# Substitutions in a nanobody modelled against a Streptomyces peptidoglycan binding-like domain-containing protein

The binder, a 114-residue nanobody, covered a largely helical surface and an adjoining loop on its target, a peptidoglycan binding-like domain-containing protein from Streptomyces. All structures and binding effects described here were inferred by computation, not observed in experiments.

Target sequence: MTSPASKAPEADRTADEGAETLDETPRPEPAPVLSKGMSGAEVLEMQRRLNQIGRSLKVEEDGQYNGNEVRAISRYQNMFGVEGDPQGVYGPATRSSLESRTQV

Starting nanobody: DVQLQESGGGLVQAGGSLRLSCAASGSISSFEATGWWRQAPGKEREFVARIIDGVNPALADSVKGRFTISIDSAENTLALQMNRLKPEDTAVYYCFATDDDAYWGQGTQVTVSS

Structure prediction before any mutation:
């Protein structure tokens, strides 16, 4: 488990003008990435949000991220064009997309 | 067990048009979602377009105004009409569909030359 520090990571990068760089600079204290094997209130909220979308995304609201959640998140990503997170992983892009169309 | 098969890929000049089709072994209109993703060599896959419940289309910003997605109920196919093609549209295009499970086709190559 990495603890987020209060300082911004890599705010001052070397500027190689003309080189394509990813703007993957993480923000301080980002929302947690959820993946298989995790549990808790953040997983439960994700499950409740998935259950608002469609029949193919229904999961048990048990706060456990298992194979069912991996499949549901992967399906969500494909259905709604989510890029930038690994398949089946509830990262920042998937969270932003799902939160934008659901209520808790 | 649903099978998806893409067709309609090929070589086309920039500014040209191409129509991709995706045939399904089951009823294409019954899926909760159908759509297209693409992948160019050495790149991450990229969303192109989808339809929710057979009637609710959305397209990626990069293709809006140029591509149209539709279901052809008579032919039982998902179609992607691609107009004003650019070299950056060059990729393998994959059809997908979801109901209680998720399905992918094998892909069809689209190459846009300048």
């Amino acid at each position: 488990m990495t603890s987020p520090a209060s300082k911004a990571p890599e705010a001052d990068r070397t500027a190689d003008e003309g080189a394509e760089t990813l703007d993957e600079t993480p923000r301080p204290e980002p929302a947690p990435v959820l993946s298989k094997g995790m549990s808790g209130a953040e997983v439960l909220e994700m499950q409740r949000r998935l259950n608002q979308i469609g029949r193919s995304l229904k999961v048990e609201e048990d706060g456990q991220y298992n194979g069912n959640e991996v499949r549901a998140i992967s399906r969500y990503q494909n259905m709604f064009g989510v890029e930038g997170d690994p398949q089946g992983v509830y990262g920042p892009a998937t969270r932003s997309s799902l939160e934008s169309r659901t209520q808790v | 067990d649903v099978q998806l098969q893409e067709s309609g890929g090929g070589l086309v000049q920039a500014g040209g048009s191409l129509r991709l089709s995706c045939a399904a072994s089951g009823s294409i209109s019954s899926f909760e979602a159908t759509g297209w993703w693409r992948q160019a060599p050495g790149k991450e896959r990229e969303f192109v377009a989808r339809i929710i419940d057979g009637v609710n289309p959305a397209l990626a910003d990069s293709v809006k105004g140029r591509f149209t997605i539709s279901i052809d109920s008579a032919e039982n196919t998902l179609a992607l009409q691609m107009n004003r093609l650019k070299p950056e549209d060059t990729a393998v295009y994959y059809c997908f569909a979801t109901d209680d499970d998720a399905y992918w086709g094998q892909g069809t190559q689209v190459t846009v030359s300048s």

Numbering runs sequentially along each chain and follows no antibody scheme. Target residues are marked as such, and all others belong to the binder.

In the starting model, S30 and E32 of CDR1 hydrogen-bonded to the target's R55–S56 segment, while D53 of CDR2 formed a salt bridge with target R55. E32, A33 and F96 lay against target M79. In CDR3, the D100 backbone and the D101 side chain engaged target R75. Framework residues W37, R45 and W104 joined F96 around target N78, and W37 and F47 reached the loop bearing target G81 and E83. Each round altered the best design so far, termed the incumbent, and was judged against it.

1. F31R was predicted to diminish binding. F31, in CDR1, had only grazed target R55, yet the arginine variant could not be placed on the target with confidence. A positive charge near the target's arginine may have been unfavorable, or the phenyl ring may have supported the loop. The starting design remained the incumbent.

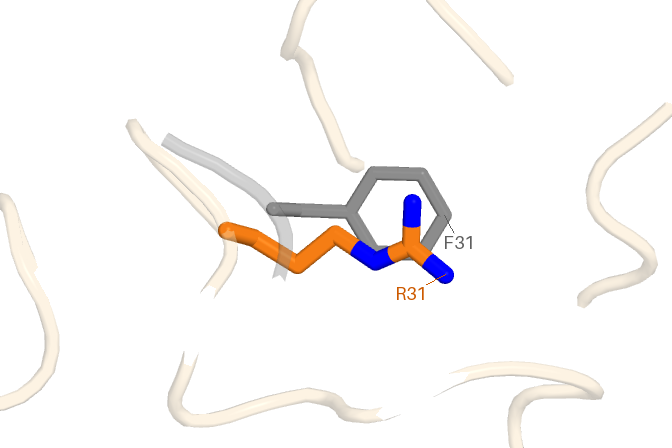
F31R, with no target residue near enough to draw; in the close-ups, the old side chain is gray, the new one orange and target residues blue. These views use one predicted model apiece and draw its polar contacts as dashes; some don't hold up in repeat predictions, and the text doesn't count them.

2. A33P/D101G was predicted to destabilize the complex severely and was discarded. A33 had rested against target M79 and D101 had paired with target R75, but the variant had no reliable binding orientation. Proline restricts the backbone and removes an amide hydrogen, which could have distorted CDR1, although the two substitutions were not separated.

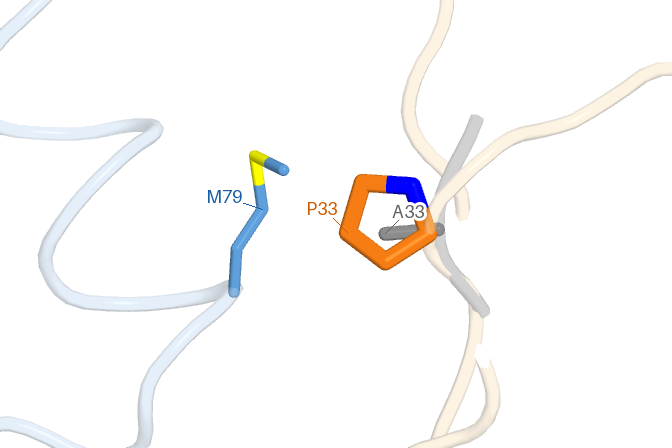
A33P beside target M79, with the variant laid onto the earlier pose.

3. By the model, S30G/D101G was more likely to bind, and it became the incumbent. G30 kept the hydrogen bond to target R55, which required only backbone atoms. G101 gave up the salt bridge and merely brushed target R75, so the contacts did not explain the gain. That salt bridge was evidently dispensable here, which cast suspicion on A33P in round 2.

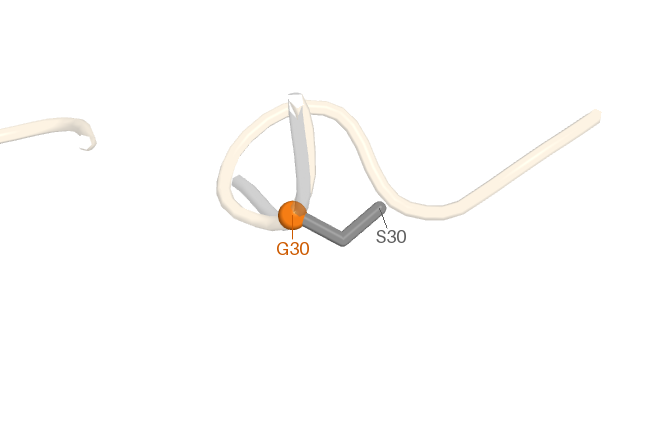
S30G, with no target residue close enough to be shown.

4. A33M/A102E made the nanobody far less likely to bind, by the model, and was not kept. A33 had lain against target M79, and A102 had been in marginal contact with target R75. No dependable pose emerged after the change. Methionine may have been too large for the space alanine filled, but a cost from the new charge in CDR3 could not be excluded.

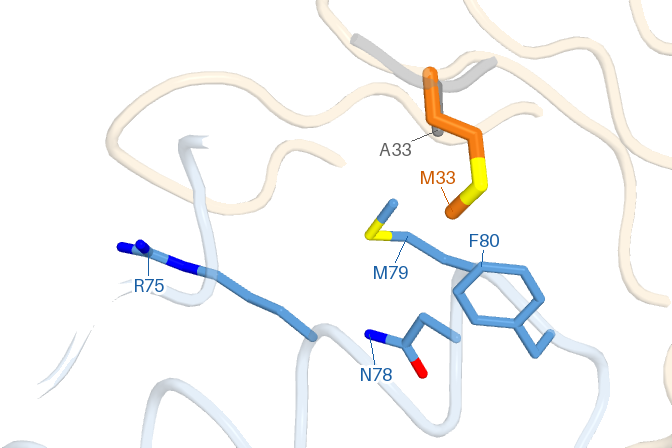
A33M among target R75, N78, M79 and F80, with the variant superposed on the earlier pose.

5. G101L was predicted to diminish binding, and glycine was retained. Like glycine, leucine only skimmed target R75. The substitution thus added a hydrophobic side chain without finding it a partner, which plausibly accounted for the loss.

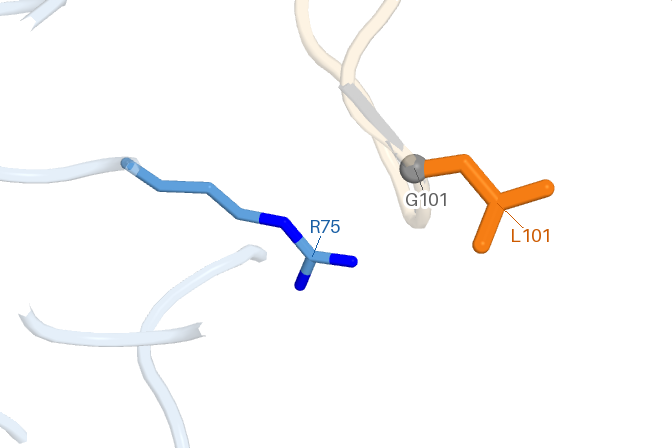
G101L near target R75, with the old binder laid onto the new pose.

6. For I52R/D53N, the prediction was a sharply destabilized complex, and the incumbent stood. I52 had been at the fringe of target M79 and F80, while D53 had formed the salt bridge with target R55. The variant's placement was uncertain. Removing an acid and adding a base made CDR2 more positive, probably a poor match for the neighboring target arginine.

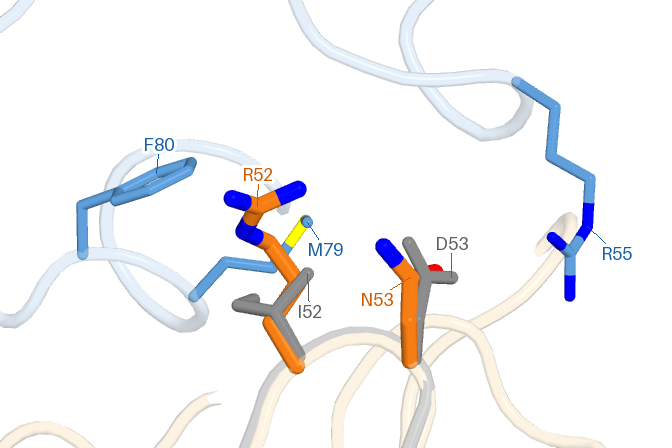
I52R/D53N with target R55, M79 and F80, the variant overlaid on the earlier pose.

7. F96Q/D100Y was predicted to diminish binding greatly and was set aside. F96 had covered target N78 and M79, and the D100 backbone had hydrogen-bonded to target R75. The model found no convincing arrangement for the variant. Polar glutamine would replace an aromatic packing surface poorly, though the bulky tyrosine could also have disturbed CDR3.

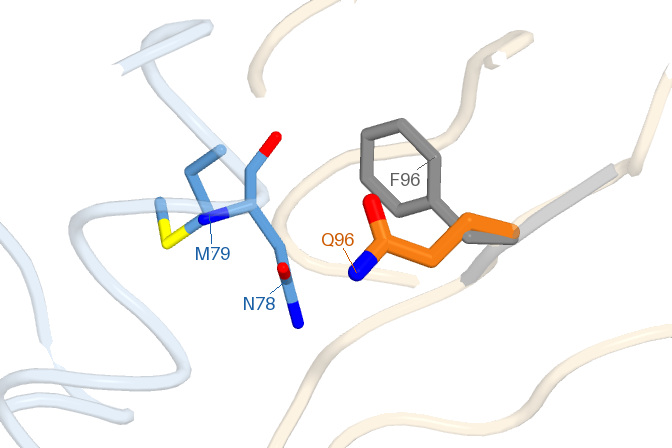
F96Q beside target N78 and M79, with the variant placed on the earlier pose.

8. T98V was predicted to boost binding and was carried forward. This CDR3 position lay against target M79 both before and after the substitution. Valine has nearly the shape of threonine but carries a methyl in place of the hydroxyl, so the gain probably came from a better chemical match to the nonpolar methionine.

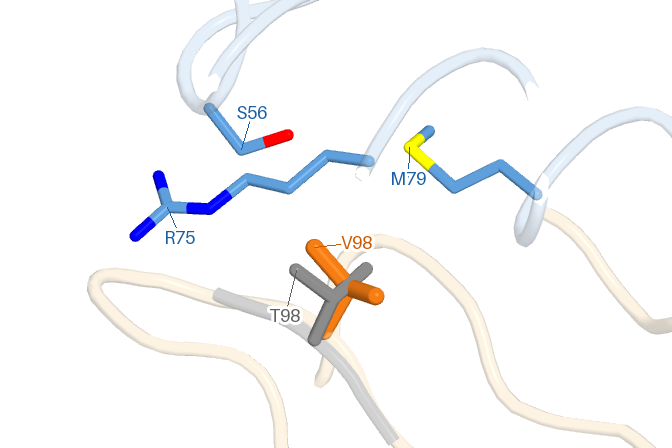
T98V with target S56, R75 and M79.

9. G30D/V98P was much less likely to bind, by the model, and was rejected. D30 preserved the backbone hydrogen bond to target R55. P98 still met target M79 and added a backbone hydrogen bond to target R75, so the contacts offered no explanation. Proline may have strained CDR3, but its effect was not isolated.

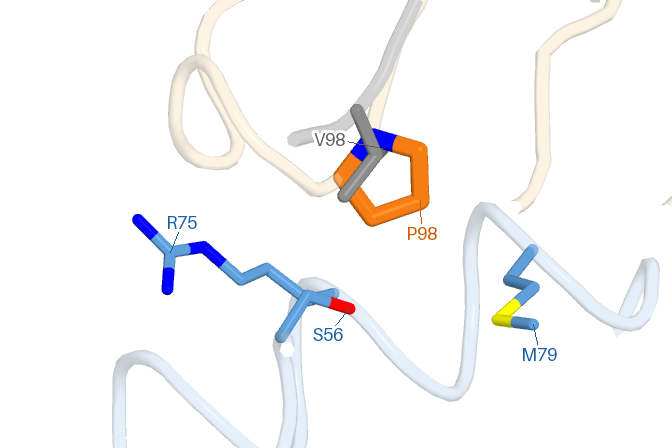
V98P with target S56, R75 and M79.

10. D53F/F96L was predicted to destabilize the complex, leaving the incumbent in place. F53 lost the salt bridge to target R55 and found no consistent partner. L96 still lay against target N78 but no longer against target M79, and R45 lost its hydrogen bond to target N78. New contacts from R50 to target F80 and from V98 to target R75 apparently did not compensate.

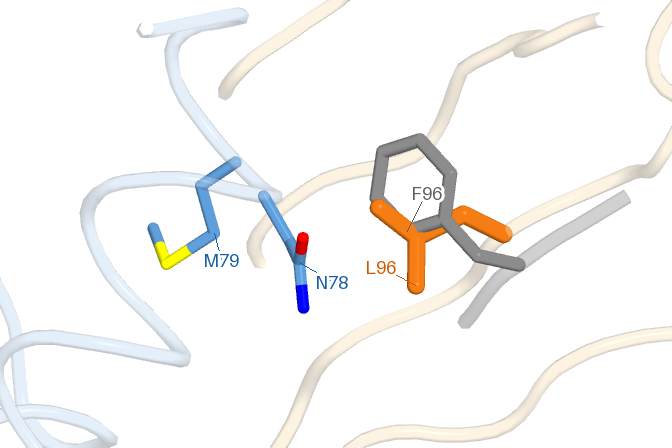
F96L with target N78 and M79.

11. The model predicted diminished binding for G30D/D99L, which was dropped. Position 30 lost its backbone hydrogen bond and only grazed target R55. D99 had been loosely adjacent to target R55, S56 and R75, and leucine remained marginally near the first two, while V98 settled against target R75. An acid between two target arginines may have been useful even without a salt bridge.

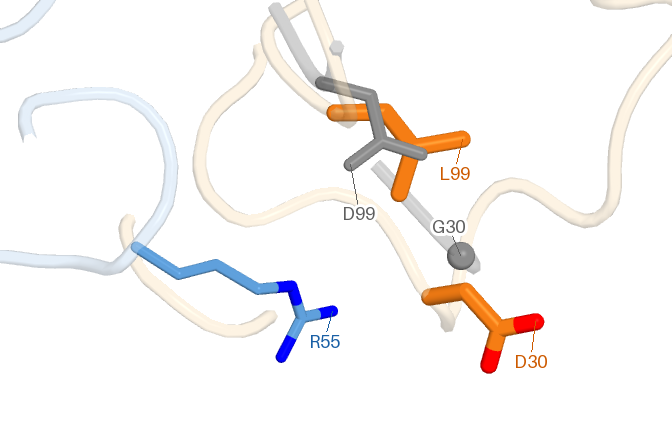
G30D/D99L with target R55.

12. G30D/N56D/A102L was predicted to stabilize the complex and became the incumbent. D30 held the backbone hydrogen bond to target R55, and position 56 in CDR2 had no persistent target contact as either residue. Whereas A102 had only brushed target R75, L102 lay against target N78, and V98 gained contact with target R75. The leucine's added coverage and the extra negative charge near a basic surface were both plausible contributors, but neither was tested alone.

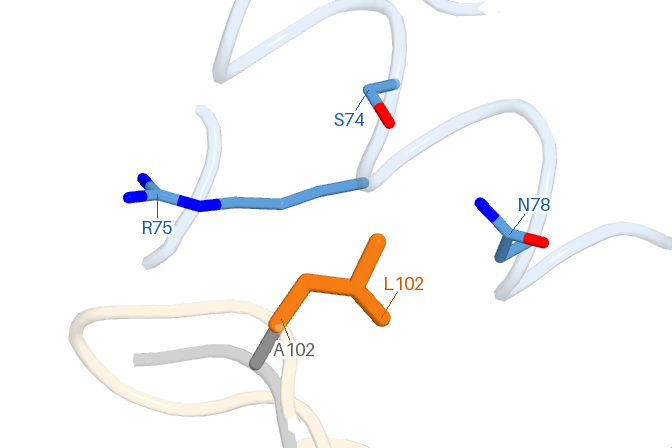
A102L with target S74, R75 and N78.

13. V98I was predicted to leave binding essentially unchanged, so valine stayed. Isoleucine lay against target R75 and M79 just as valine had. A close approach of like charges in the incumbent, between binder R50 and target R101, disappeared without net benefit. The site seemed to accept either branched hydrophobic residue.

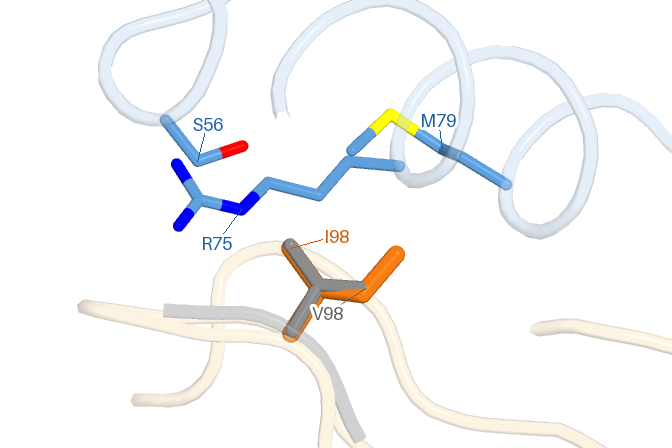
V98I with target S56, R75 and M79.

14. E32G was predicted to diminish binding drastically and was not adopted. The glutamate had lain across target G54, R55 and M79, hydrogen-bonding to the backbone of target R55 and S56 and to the target S56 side chain. Glycine kept only glancing contact with target S56 and M79, and the salt bridge from D53 to target R55 was also lost. E32 therefore appeared to anchor this side of the interface.

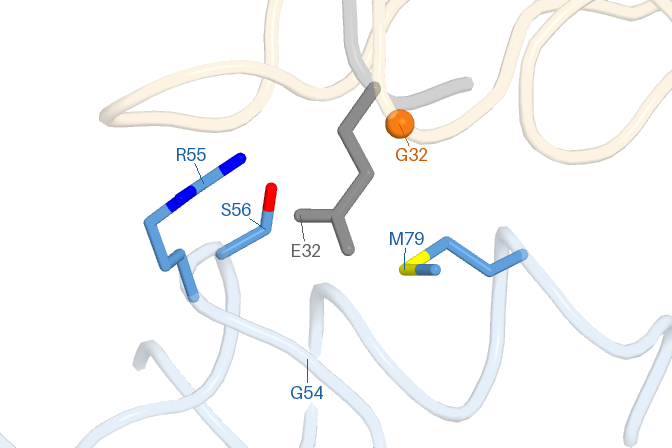
E32G with target G54, R55, S56 and M79.

15. V98T/G101D/L102A, which restored the starting CDR3, was predicted to destabilize the complex greatly and was discarded. D101 regained its salt bridge with target R75. However, T98 no longer sat firmly against target R75 and M79, A102 lost the contact with target N78, and D53 parted from target R55. Nonpolar packing by CDR3 seemed to be worth more than the recovered ion pair.

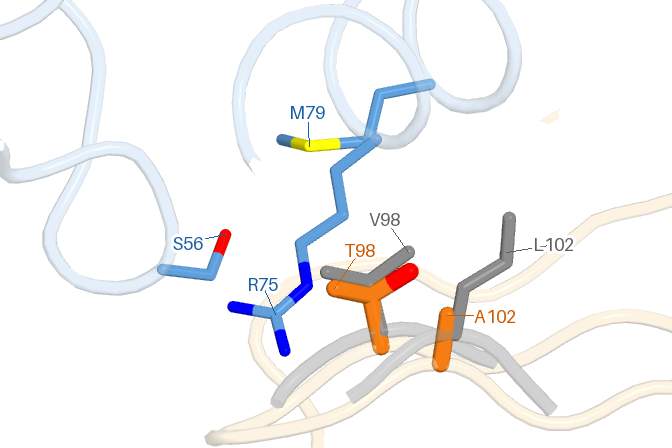
V98T/L102A with target S56, R75 and M79, the old binder superposed on the new pose.

16. With A33V/F96M, the nanobody was far less likely to bind, by the model, and the incumbent was kept. The binder adopted a different pose, in which V33 met target N78 instead of target M79, and M96 only skimmed target N78 and Q87. Both positions had thus left the methionine, suggesting that the small alanine, the aromatic ring or both had helped set the orientation.

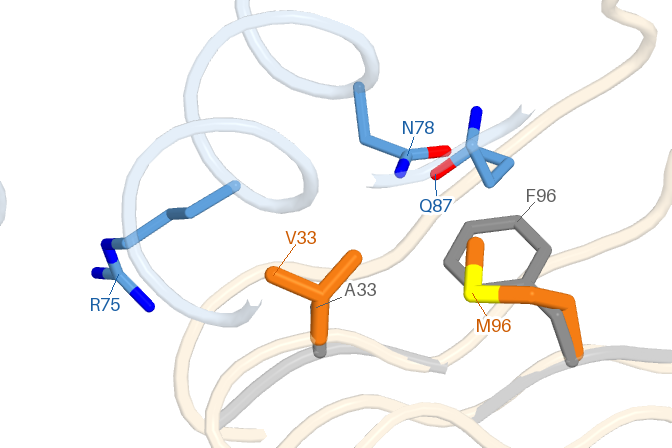
A33V/F96M with target R75, N78 and Q87, the old binder overlaid on the new pose.

17. T34I/I52L/G101D had no appreciable predicted effect on binding and was not carried forward. Position 34 had no lasting target contact before or after. L52 lay against target F80, whereas I52 had only grazed target M79, and D101 re-formed the salt bridge with target R75. R50 also hydrogen-bonded to the backbone of target M79 and was no longer close to target R101. Why these apparent gains brought no advantage was unclear.

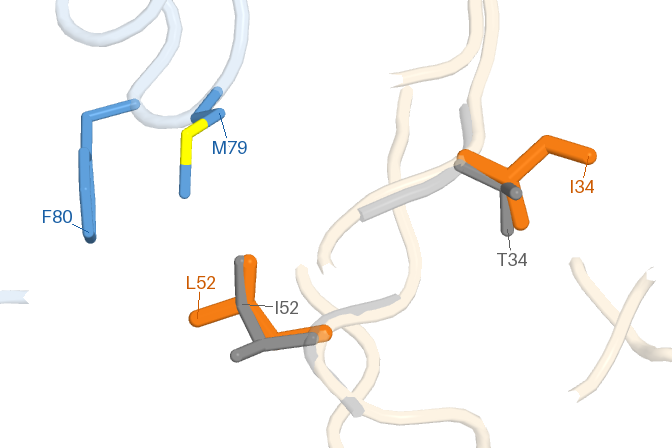
T34I/I52L with target M79 and F80.

18. E32T/L102M was predicted to diminish binding and was rejected. T32 kept contact with target R55 and S56, including a hydrogen bond to the serine, but lost the bonds to the target backbone and the contacts with target G54 and M79. M102 lay against target R75 as well as target N78. The shorter, uncharged threonine was the likelier cause, in line with round 14.

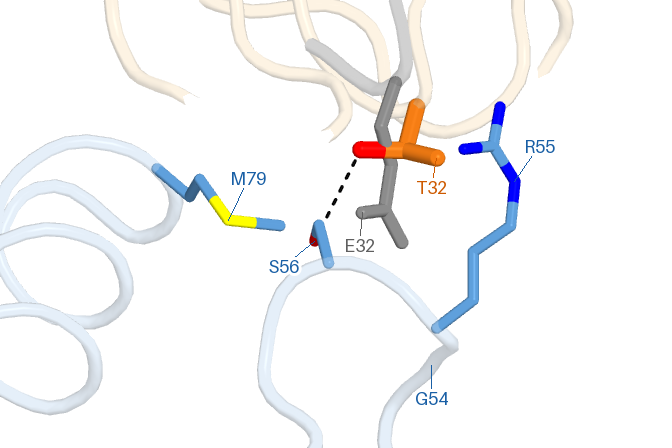
E32T with target G54, R55, S56 and M79.

19. G101E left the nanobody about as likely to bind, by the model, and glycine was retained. Glutamate only brushed target R75, as glycine had, and formed no salt bridge. Together with round 5, this suggested a peripheral position that tolerated a charged side chain better than a hydrophobic one.

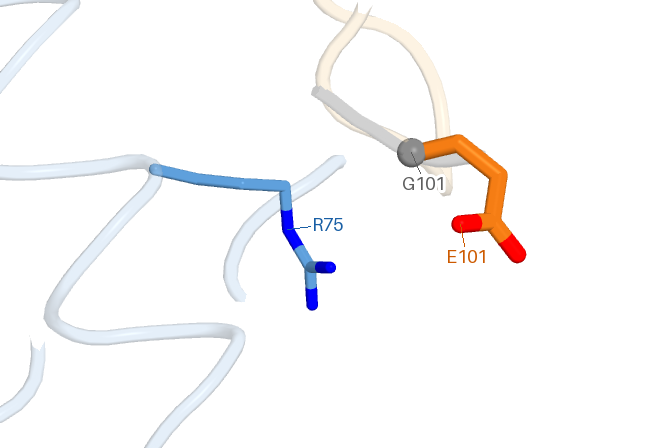
G101E near target R75.

The best design overall came from round 12 and carried S30D/N56D/T98V/D101G/A102L relative to the start. It was predicted to bind far better than the starting nanobody, with a confidently modelled interface.

Final nanobody: DVQLQESGGGLVQAGGSLRLSCAASGSISDFEATGWWRQAPGKEREFVARIIDGVDPALADSVKGRFTISIDSAENTLALQMNRLKPEDTAVYYCFAVDDGLYWGQGTQVTVSS

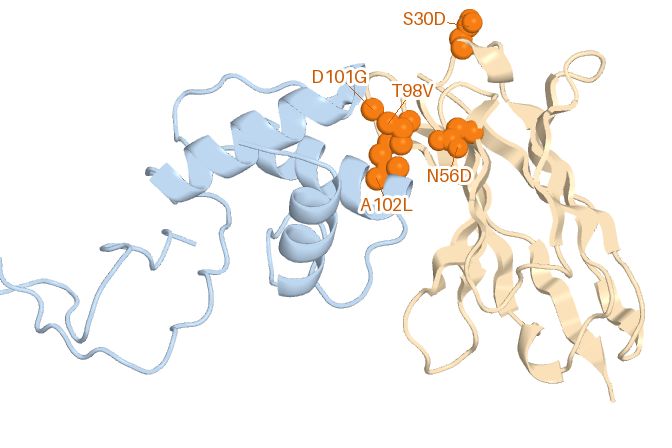
The whole final complex, with the target pale blue, the binder pale orange and side chains that differ from the start as orange spheres.

On this target, the predictions favored acidic residues facing target R55 and S56, and hydrophobic residues over target N78 and M79. Glutamate at position 32 was the best-supported requirement, probably because it had the reach to bond with the target backbone while lying against the methionine. D53 supplied the salt bridge to target R55, and both variants that replaced it fared worse, though each carried a second substitution. Positions 30 and 100 bonded through their backbones.

Around target M79 and N78, the favored set was a small alanine at 33, phenylalanine at 96, valine or isoleucine at 98 and leucine at 102. Only the preference at 98 was isolated by single substitutions. Framework residues W37, R45, F47 and W104 held target N78 and the adjoining loop but were never varied. Position 101 did not need a salt bridge to target R75, and glycine or glutamate served about equally.

The predictions argued against shortening E32, placing arginine at 31 or placing leucine at 101. With less certainty, because the substitutions came in combination, they also disfavored a more positive CDR2, a larger residue at 33, proline at 33 or 98, and the loss of F96 or D99.